The target is a bacterial glyoxalase-like domain protein.

Target sequence: MKRKPNVSYRYHHMGVPTSEQRPGEHYSSTFRMYTSGGEDPGGFRIQFHRFESGSCLHPLIQSTPHVAFQVDDLEAAVADERLLLGPYEPFSGFRVAIIEEEGVPIELIETELTEDEIWGEPKASSVIYPEETVPLSAQEVIRS

Starting minibinder: MESEKLKEFYKKVIKKYKEVAGDEDSAEFEVLPEFVEEIAEKLENAYVQVKIYEGFVFLFWKDEEGYLNVRIEPLKQ

Predicted structure:
């Protein structure tokens, strides 16, 4: 499998499916998935995902570790690839897609957020699952 | 960038959701024949596509029999 020649790729994180409940999980009701890990400074940026039955995500995403790269041109990065999810923008400034190459899920992220904004706060570190990240201010208007 | 037909689709699905979903649960519908071509283009060959429109999350996919489906739920706060 080949990277696009005019796109820059930088390792962002690895995601590993697990059946074990882990401390500090954040839940995505949209994807029926718990996510934990990856936020330790200086660590290897490895996240774990635990899936409930009825998740809409592709079976490969639920069964196979994926590698995520930050890219400088998401549209170019996904061109002519087999898309498993997206592209979509769960919140302003953070765009994601998951492609498949030779049975391996590859996540592609285009964002201007800093490492601290992505990983530095518990809520910010779950930015990959926008419905569980730092409350987008507009989403809490009615509760108040 | 959104076509008028796609906006019509979203509005019909939201209306149908409000008729059948009681307590902010999700609802799933088969995409009606009149919208199949528009939604198939929006899917862009993705296994699952996601769209946020007017406070709702829409998930699109093609089932094992080849029919296009949509799931709608409120955007979580």
């Amino acid at each position: 499998m080949k990277r696009k020649p005019n796109v820059s790729y930088r390792y962002h994180h690895m995601g590993v499916p697990t059946s074990e409940q882990r401390p500090g999980e954040h839940y995505s009701s949209t994807f029926r998935m718990y996510t934990s890990g990856g936020e330790d400074p200086g660590g290897f940026r490895i996240q774990f995902h635990r899936f409930e039955s009825g998740s809409c995500l592709h079976p490969l995403i639920q069964s196979t570790p994926h590698v995520a790269f930050q890219v400088d041109d998401l549209e170019a990065a996904v061109a002519d690839e087999r898309l498993l999810l997206g592209p979509y923008e769960p919140f302003s400034g953070f765009r994601v897609a998951i492609i498949e190459e030779e049975g391996v899920p590859i996540e592609l992220i285009e964002t201007e957020l800093t490492e601290d904004e992505i990983w530095g706060e518990p809520k910010a570190s779950s930015v990959i699952y926008p419905e569980e990240t730092v409350p987008l201010s507009a989403q809490e208007v009615i509760r108040s | 960038m959104e076509s008028e037909k796609l906006k019509e689709f979203y509005k019909k699905v939201i209306k149908k959701y409000k008729e059948v979903a009681g307590d902010e649960d999700s609802a799933e519908f088969e995409v009606l024949p009149e919208f199949v071509e528009e939604i198939a283009e929006k899917l862009e060959n993705a296994y699952v596509q996601v769209k946020i429109y007017e406070g709702f999350v829409f998930l699109f996919w093609k089932d094992e029999e080849g029919y296009l489906n949509v799931r709608i739920e409120p955007l979580k706060q």

All structures and binding changes here are computed predictions, not measurements.

## Candidate 1: A46Q/R71K

The binder's Ala46, in a loop, rests against target Leu83, while Arg71, on strand 4, hydrogen-bonds to the backbone of target Thr30 near the like-charged Arg32. What does A46Q/R71K do?

It is predicted to diminish binding, so the starting design remains the incumbent. No reliable binding arrangement emerges. Lysine keeps the charge but may not reproduce arginine's hydrogen bonding, although the larger glutamine could equally be responsible.

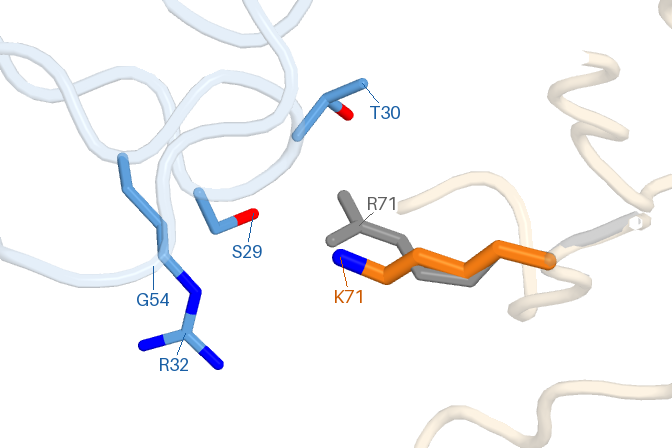
R71K is overlaid on the earlier pose near target Ser29, Thr30 and Arg32, with the old side chain gray, the new one orange and target residues blue. The close-ups each come from a single predicted structure, whose polar contacts are dashed; the description keeps to bonds found in a majority of the models.

## Candidate 2: R71L/L75M

How does R71L/L75M fare, replacing the arginine that bonds to target Thr30 and a loop leucine with no steady target contact?

Predicted affinity is far lower, and the binder's placement is uncertain. A leucine side chain cannot donate a hydrogen bond, which suggests a cost at position 71, but the two mutations are not separated.

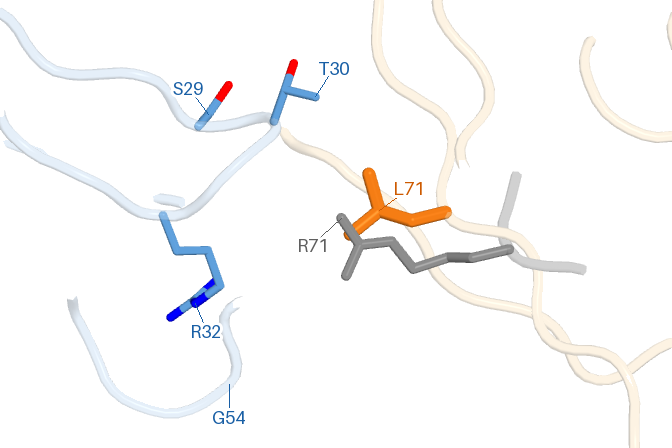
R71L is shown with target Ser29, Thr30, Arg32 and Gly54.

## Candidate 3: I39V

Ile39 sits in the binder's second helix and has no lasting contact with the target. What follows when I39V removes one methyl group?

The mutation is predicted to boost binding greatly, and this candidate becomes the incumbent. Val39 also stays off the target, but binder Asn45 gains a hydrogen bond to the backbone of target Glu81, and binder Ile52 now meets target Pro90. The effect is presumably indirect, perhaps through adjusted packing within the binder.

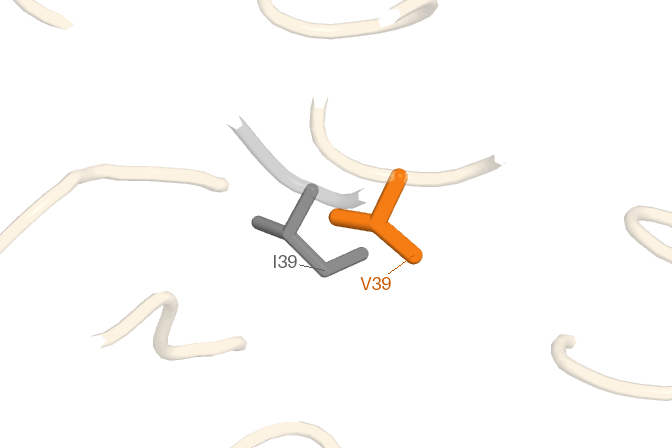
I39V is shown with no target residue close enough to draw.

## Candidate 4: Q49Y

On binder strand 2, Gln49 lies against target Gly86 and hydrogen-bonds to the backbone of Gly86 and Pro87. How does Q49Y compare?

It scores far below the incumbent, with no dependable pose. This stretch of target backbone probably suits a slim, flexible amide better than a bulky ring whose hydroxyl sits much farther out.

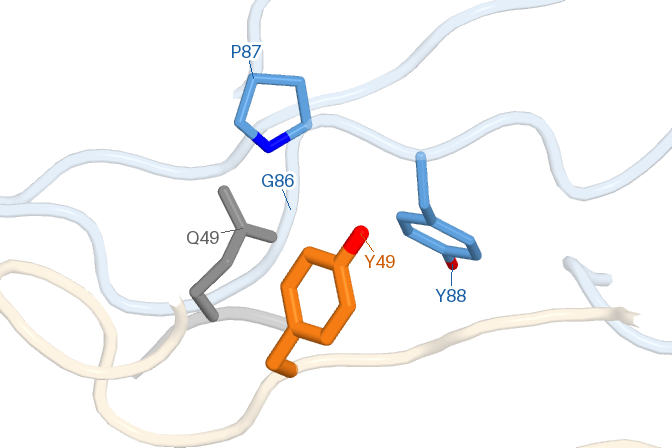
Q49Y appears beside target Gly86, Pro87 and Tyr88.

## Candidate 5: V20A/A27E/E73T

Binder Val20 in helix 1 and Ala27 in strand 1 make no steady target contact, whereas Glu73 on strand 4 touches and hydrogen-bonds to target Thr30. What comes of V20A/A27E/E73T?

The combination is expected to reduce affinity. Thr73 only grazes target Ser29 and Thr30, and the hydrogen bonds to target Glu81 and Pro87 disappear. Binder Leu59 and Trp61 gain contacts with target Phe31 and Cys56 respectively, while binder Arg71 nears target Arg32. The new packing may not repay the lost bonds, but no single mutation can be blamed.

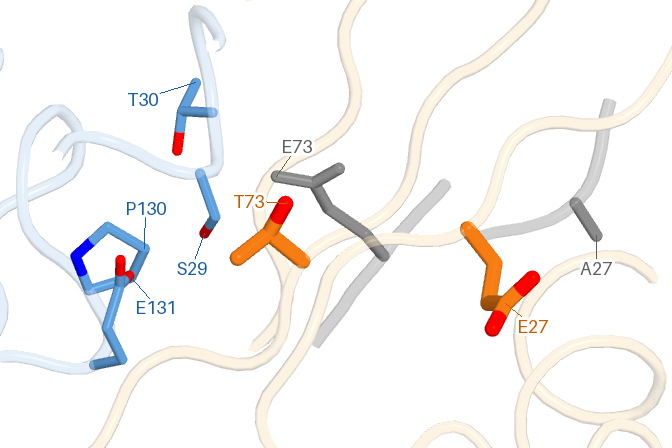
E73T and A27E are shown with target Ser29, Thr30, Pro130 and Glu131.

## Candidate 6: Y47N

The binder's loop residue Tyr47 nestles against target His58 and Leu84, and its backbone pairs with that of target Leu83. What happens with Y47N?

Predicted affinity drops sharply, and the binder finds no convincing position. Asparagine could still form the backbone bond, so the likely loss is the broad aromatic surface that covers the histidine and leucine.

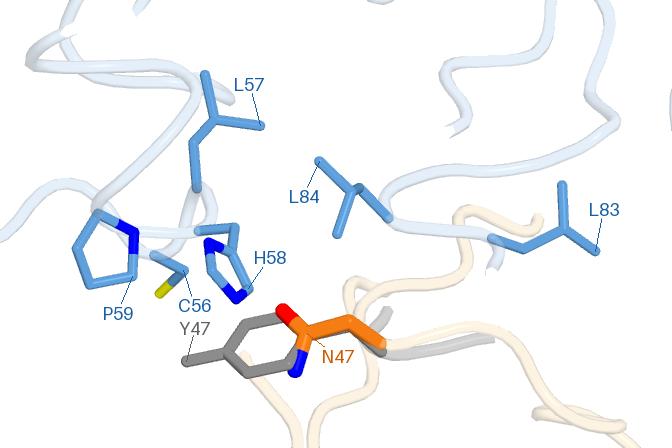
Y47N is drawn among target residues including His58, Pro59, Leu83 and Leu84.

## Candidate 7: I52V

Ile52, on binder strand 2, leans on target Pro90. What is the effect of shortening it through I52V?

This is predicted to diminish binding greatly. The binder shifts, Val52 merely brushes target Val127, and binder Asn45 loses its bond to target Glu81. In this incumbent's pose, isoleucine's extra methyl group may help brace the binder against the proline ring.

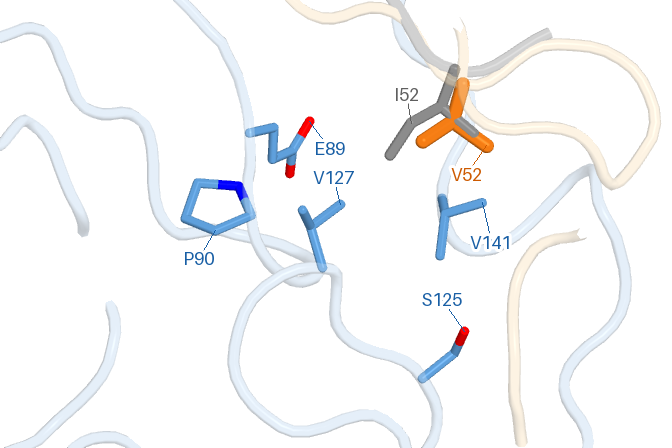
I52V is shown near target Glu89, Pro90, Ser125 and Val127.

## Candidate 8: Y47N/R71A/Q77H

Binder Tyr47 covers target His58 and Leu84, binder Arg71 bonds to target Thr30, and the binder's terminal Gln77 skims target Glu131 and Glu132. Where does Y47N/R71A/Q77H land?

It scores far below the incumbent and yields no trustworthy complex. Y47N alone already carries a large predicted penalty, so the missing ring could be explanation enough. The contributions of the other two mutations remain unknown.

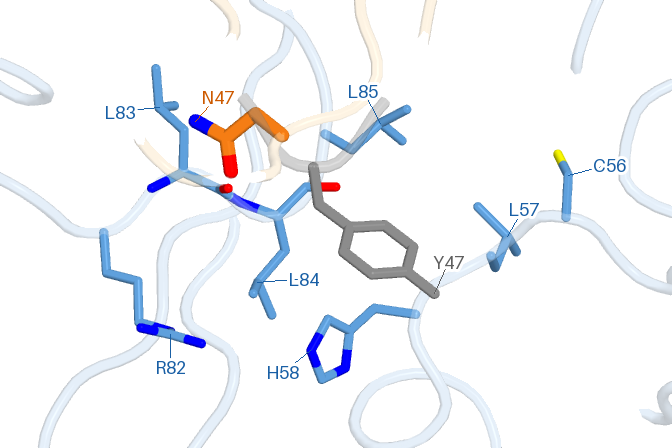
Y47N is overlaid on the earlier pose near target His58, Leu83 and Leu84.

## Candidate 9: A46L/Y47R

In the binder loop, Ala46 touches target Leu83, and its neighbor Tyr47 meets target His58 and Leu84. What if both change, as A46L/Y47R?

The pair is expected to reduce affinity substantially, and the new contacts cannot be assigned with confidence. A flexible, charged arginine is probably a poor substitute for the ring on this partly nonpolar patch, and leucine might also crowd the loop.

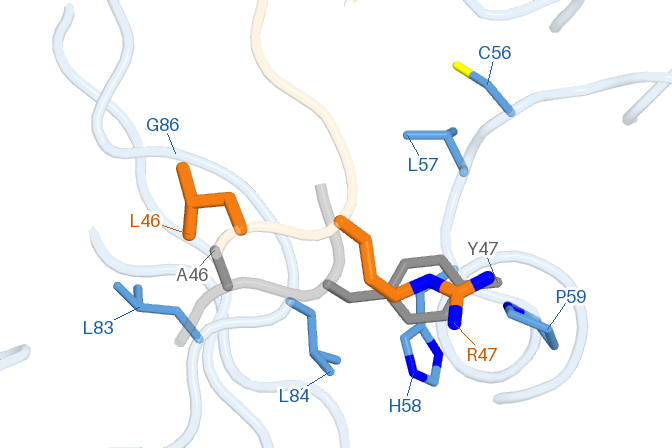
Y47R and A46L appear with target His58, Pro59, Leu83 and Leu84.

## Candidate 10: Y47R/V50S/R71E

Val50, on binder strand 2, sits against target Phe31 and Tyr88. How does Y47R/V50S/R71E fare, altering this contact along with the tyrosine on target His58 and Leu84 and the arginine bonded to target Thr30?

Predicted affinity is much lower, with no well-defined pose. Each mutation plausibly removes something useful: an aromatic face, a nonpolar contact or a hydrogen-bond donor. Their shares cannot be told apart.

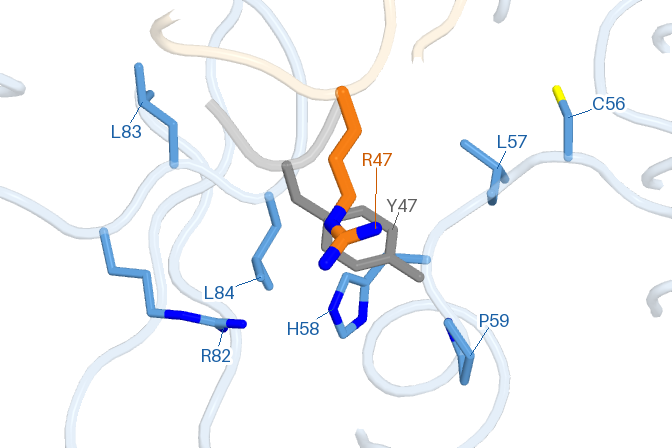
Y47R is shown among target residues including Cys56, His58, Leu83 and Leu84.

## Candidate 11: K76E

Lys76, in the binder's tail, lightly touches target Ser29, Pro130, Glu131 and Glu132. What does the charge reversal K76E bring?

It is predicted to diminish binding markedly. Glu76 keeps no steady contact with the target. The two target glutamates probably attract lysine and repel glutamate, an effect that needs no tight packing.

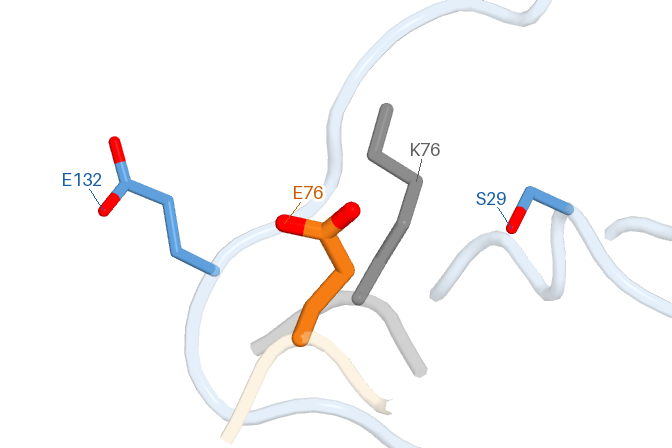
K76E is drawn with target Ser29 and Glu132.

## Candidate 12: Q49L/R71G/E73Y

Binder Gln49 hydrogen-bonds to target Gly86 and Pro87, and binder Arg71 and Glu73 both bond to target Thr30. What results from Q49L/R71G/E73Y?

The candidate scores far below the incumbent, and its docking is unresolved. Leucine and glycine offer no side-chain hydrogen bonds, and glycine can loosen a strand, so both polar patches may suffer at once.

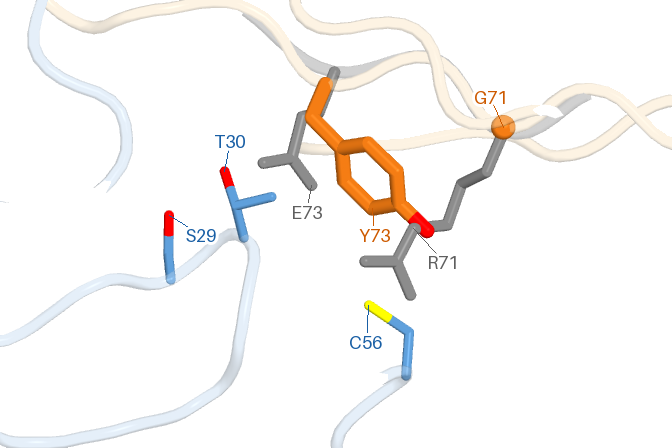
E73Y and R71G are overlaid on the earlier pose beside target Ser29, Thr30 and Cys56.

## Candidate 13: K16L/E28D

Neither Lys16 in binder helix 1 nor Glu28 in strand 1 touches the target consistently. How does K16L/E28D affect the design?

It is expected to reduce affinity greatly, leaving no reliable pose. The incumbent's contacts do not explain this result.

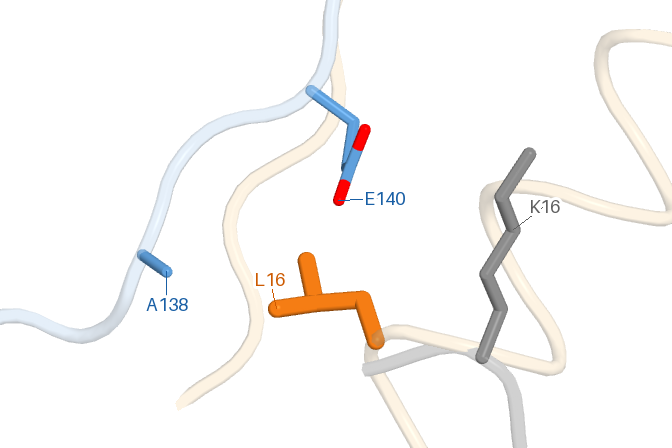
K16L is shown with target Ala138 and Glu140.

## Candidate 14: V50T/L75N

Binder Val50 meets the rings of target Phe31 and Tyr88, while Leu75 in the binder's tail has no regular target partner. What does V50T/L75N do?

Predicted affinity is far lower, and the binder cannot be placed with confidence. Threonine resembles valine in shape but would put a hydroxyl against aromatic surfaces, where shedding water may be costly. L75N could also contribute.

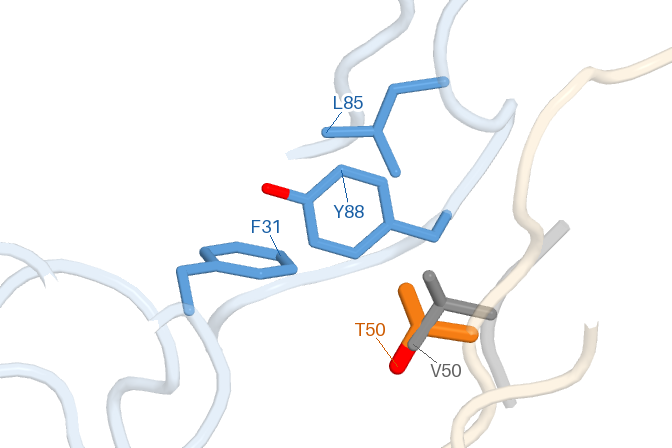
V50T appears beside target Phe31, Leu85 and Tyr88.

## Candidate 15: L59V/E73T

Leu59, on binder strand 3, contacts target Thr30 and Cys56, and binder Glu73 hydrogen-bonds to the same threonine. What happens when L59V/E73T shortens both?

The pair is expected to enhance affinity and joins I39V in the new incumbent. The binder shifts, bringing Val59 onto target Phe31 and Thr73 onto target Pro130. Binder Glu28 forms a salt bridge with target Arg32, and binder Val48 and Trp61 reach target Cys56. The bonds to target Glu81 and Pro87 and the contact with Pro90 are lost.

Both new residues are beta-branched, which suits strands, and their smaller size may let the sheet settle differently. E73T also occurs in the lower-scoring candidate 5, so the gain can be assigned only to the pair.

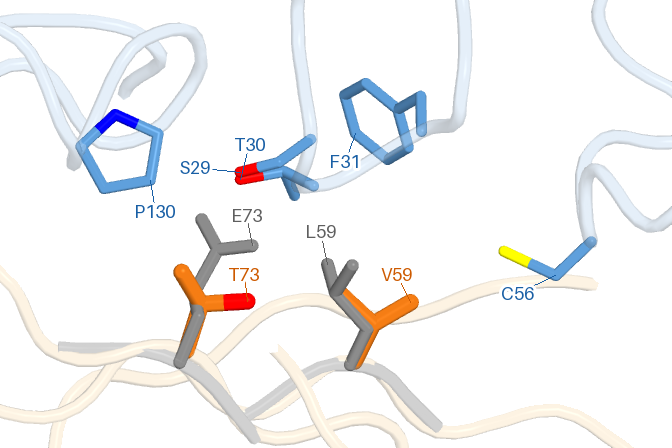
E73T and L59V are shown with the old binder overlaid on the new pose, near target Thr30, Phe31, Cys56 and Pro130.

## Candidate 16: A27E

Ala27, on binder strand 1, has no persistent target contact in the new incumbent. What does A27E do alone?

It is predicted to diminish binding severely, and no credible pose remains. Direct contacts offer no explanation, though the added bulk or charge might disturb the strand. The result suggests that A27E may also have weighed on candidate 5.

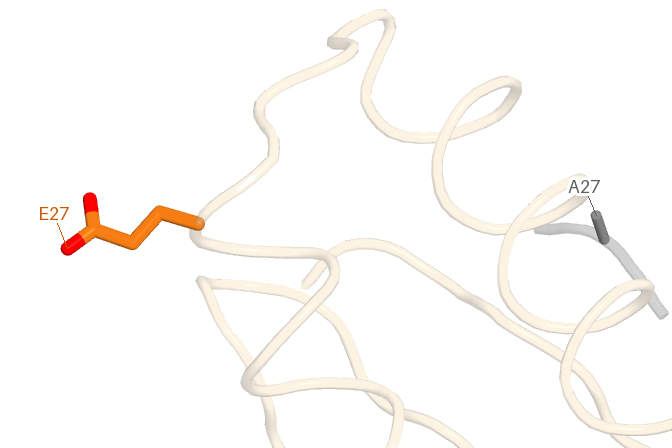
A27E is overlaid on the earlier pose, with no target residue near enough to draw.

## Candidate 17: V50R

Binder Val50 still rests on target Phe31 and Tyr88. How does V50R compare?

It scores far below the incumbent. Arg50 keeps target Tyr88 but trades Phe31 for Pro130 as the binder moves. Binder Val59 gains target Thr30, while the salt bridge to target Arg32 breaks and binder Ile52 and Val57 leave target Val127. Together with the serine and threonine candidates, this suggests that the aromatic site prefers a compact, nonpolar side chain.

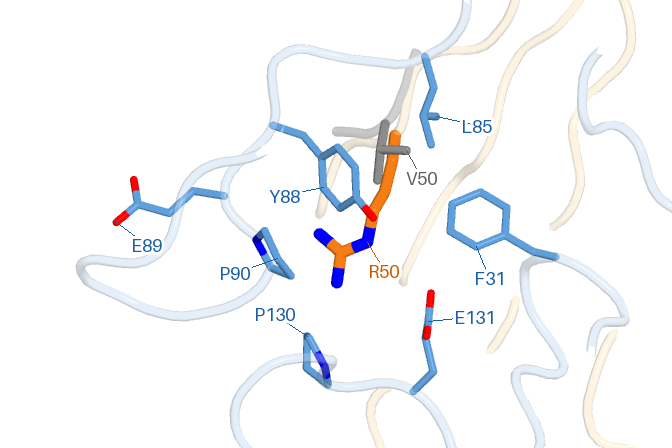
V50R is drawn among target residues including Phe31, Tyr88 and Pro130.

## Candidate 18: D25E/V48A/I52V

On binder strand 2, Val48 touches target Cys56 and Leu85 and pairs with the backbone of Leu84 and Gly86. Binder Ile52 rests on target Val127, and Asp25, in a binder loop, has no steady target partner. What comes of D25E/V48A/I52V?

The trio is predicted to boost binding and is carried forward. Ala48 gives up the side-chain packing but keeps the backbone bonds, Glu25 grazes target Glu131, and Val52 only brushes target Val127. Binder Val59 gains target Cys56, and the backbone of binder Lys76 bonds to target Ser125.

A smaller residue at 48 may make room for closer packing nearby, though no mutation is isolated here. I52V, costly in candidate 7, is either tolerated in this setting or outweighed by its companions.

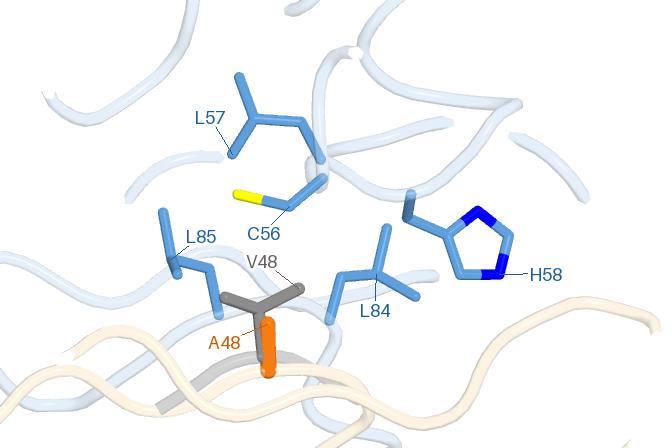
V48A is shown with target Cys56, Leu57, His58, Leu84 and Leu85.

## What this target wants

Candidate 18 is the best design overall. It carries D25E/I39V/V48A/I52V/L59V/E73T, with a confidently modelled interface and far higher predicted affinity than the start.

Final sequence: MESEKLKEFYKKVIKKYKEVAGDEESAEFEVLPEFVEEVAEKLENAYAQVKVYEGFVFVFWKDEEGYLNVRITPLKQ

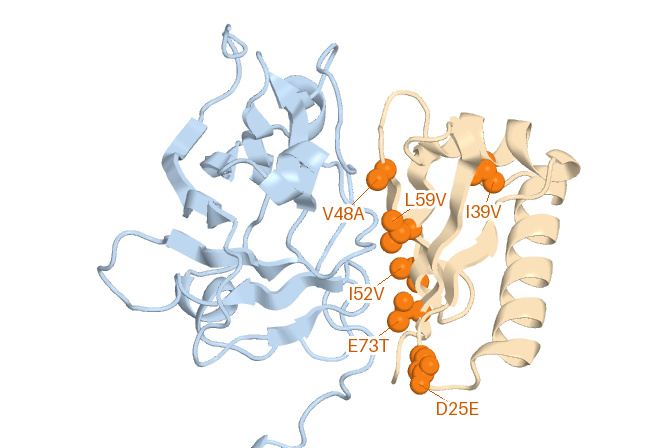
The whole final complex shows the target in pale blue and the binder in pale orange, with side chains that differ from the start as orange spheres.

The predictions favor a binder whose residues 46 to 50 run along target residues 83 to 88, held by backbone hydrogen bonds from positions 47 and 48. Alanine suffices at 46 and 48. Position 47 is best served by an aromatic ring against target His58 and Leu84, position 49 by an amide that bonds to target Gly86, and position 50 by a compact nonpolar group against target Phe31 and Tyr88.

Around this segment, the favored design sets Val57 on target Val127, Val59 and Trp61 on target Cys56, and Thr73 and Leu75 on target Pro130. It keeps arginine at 71 to bond to the backbone of target Ser29 and Thr30, despite the nearby Arg32, and lysine at 76 beside target Glu131. Away from the interface, valine is preferred to isoleucine at binder position 39.

The predictions argue against losing the ring at 47, adding one at 49, or placing glutamate at 27 or 76. They also disfavor polar or charged residues at 50 and replacements for Arg71, although that evidence comes mostly from combined mutations. Shorter side chains at 52 and 73 appear in both higher- and lower-scoring candidates, so they need to be judged together with the rest of the design.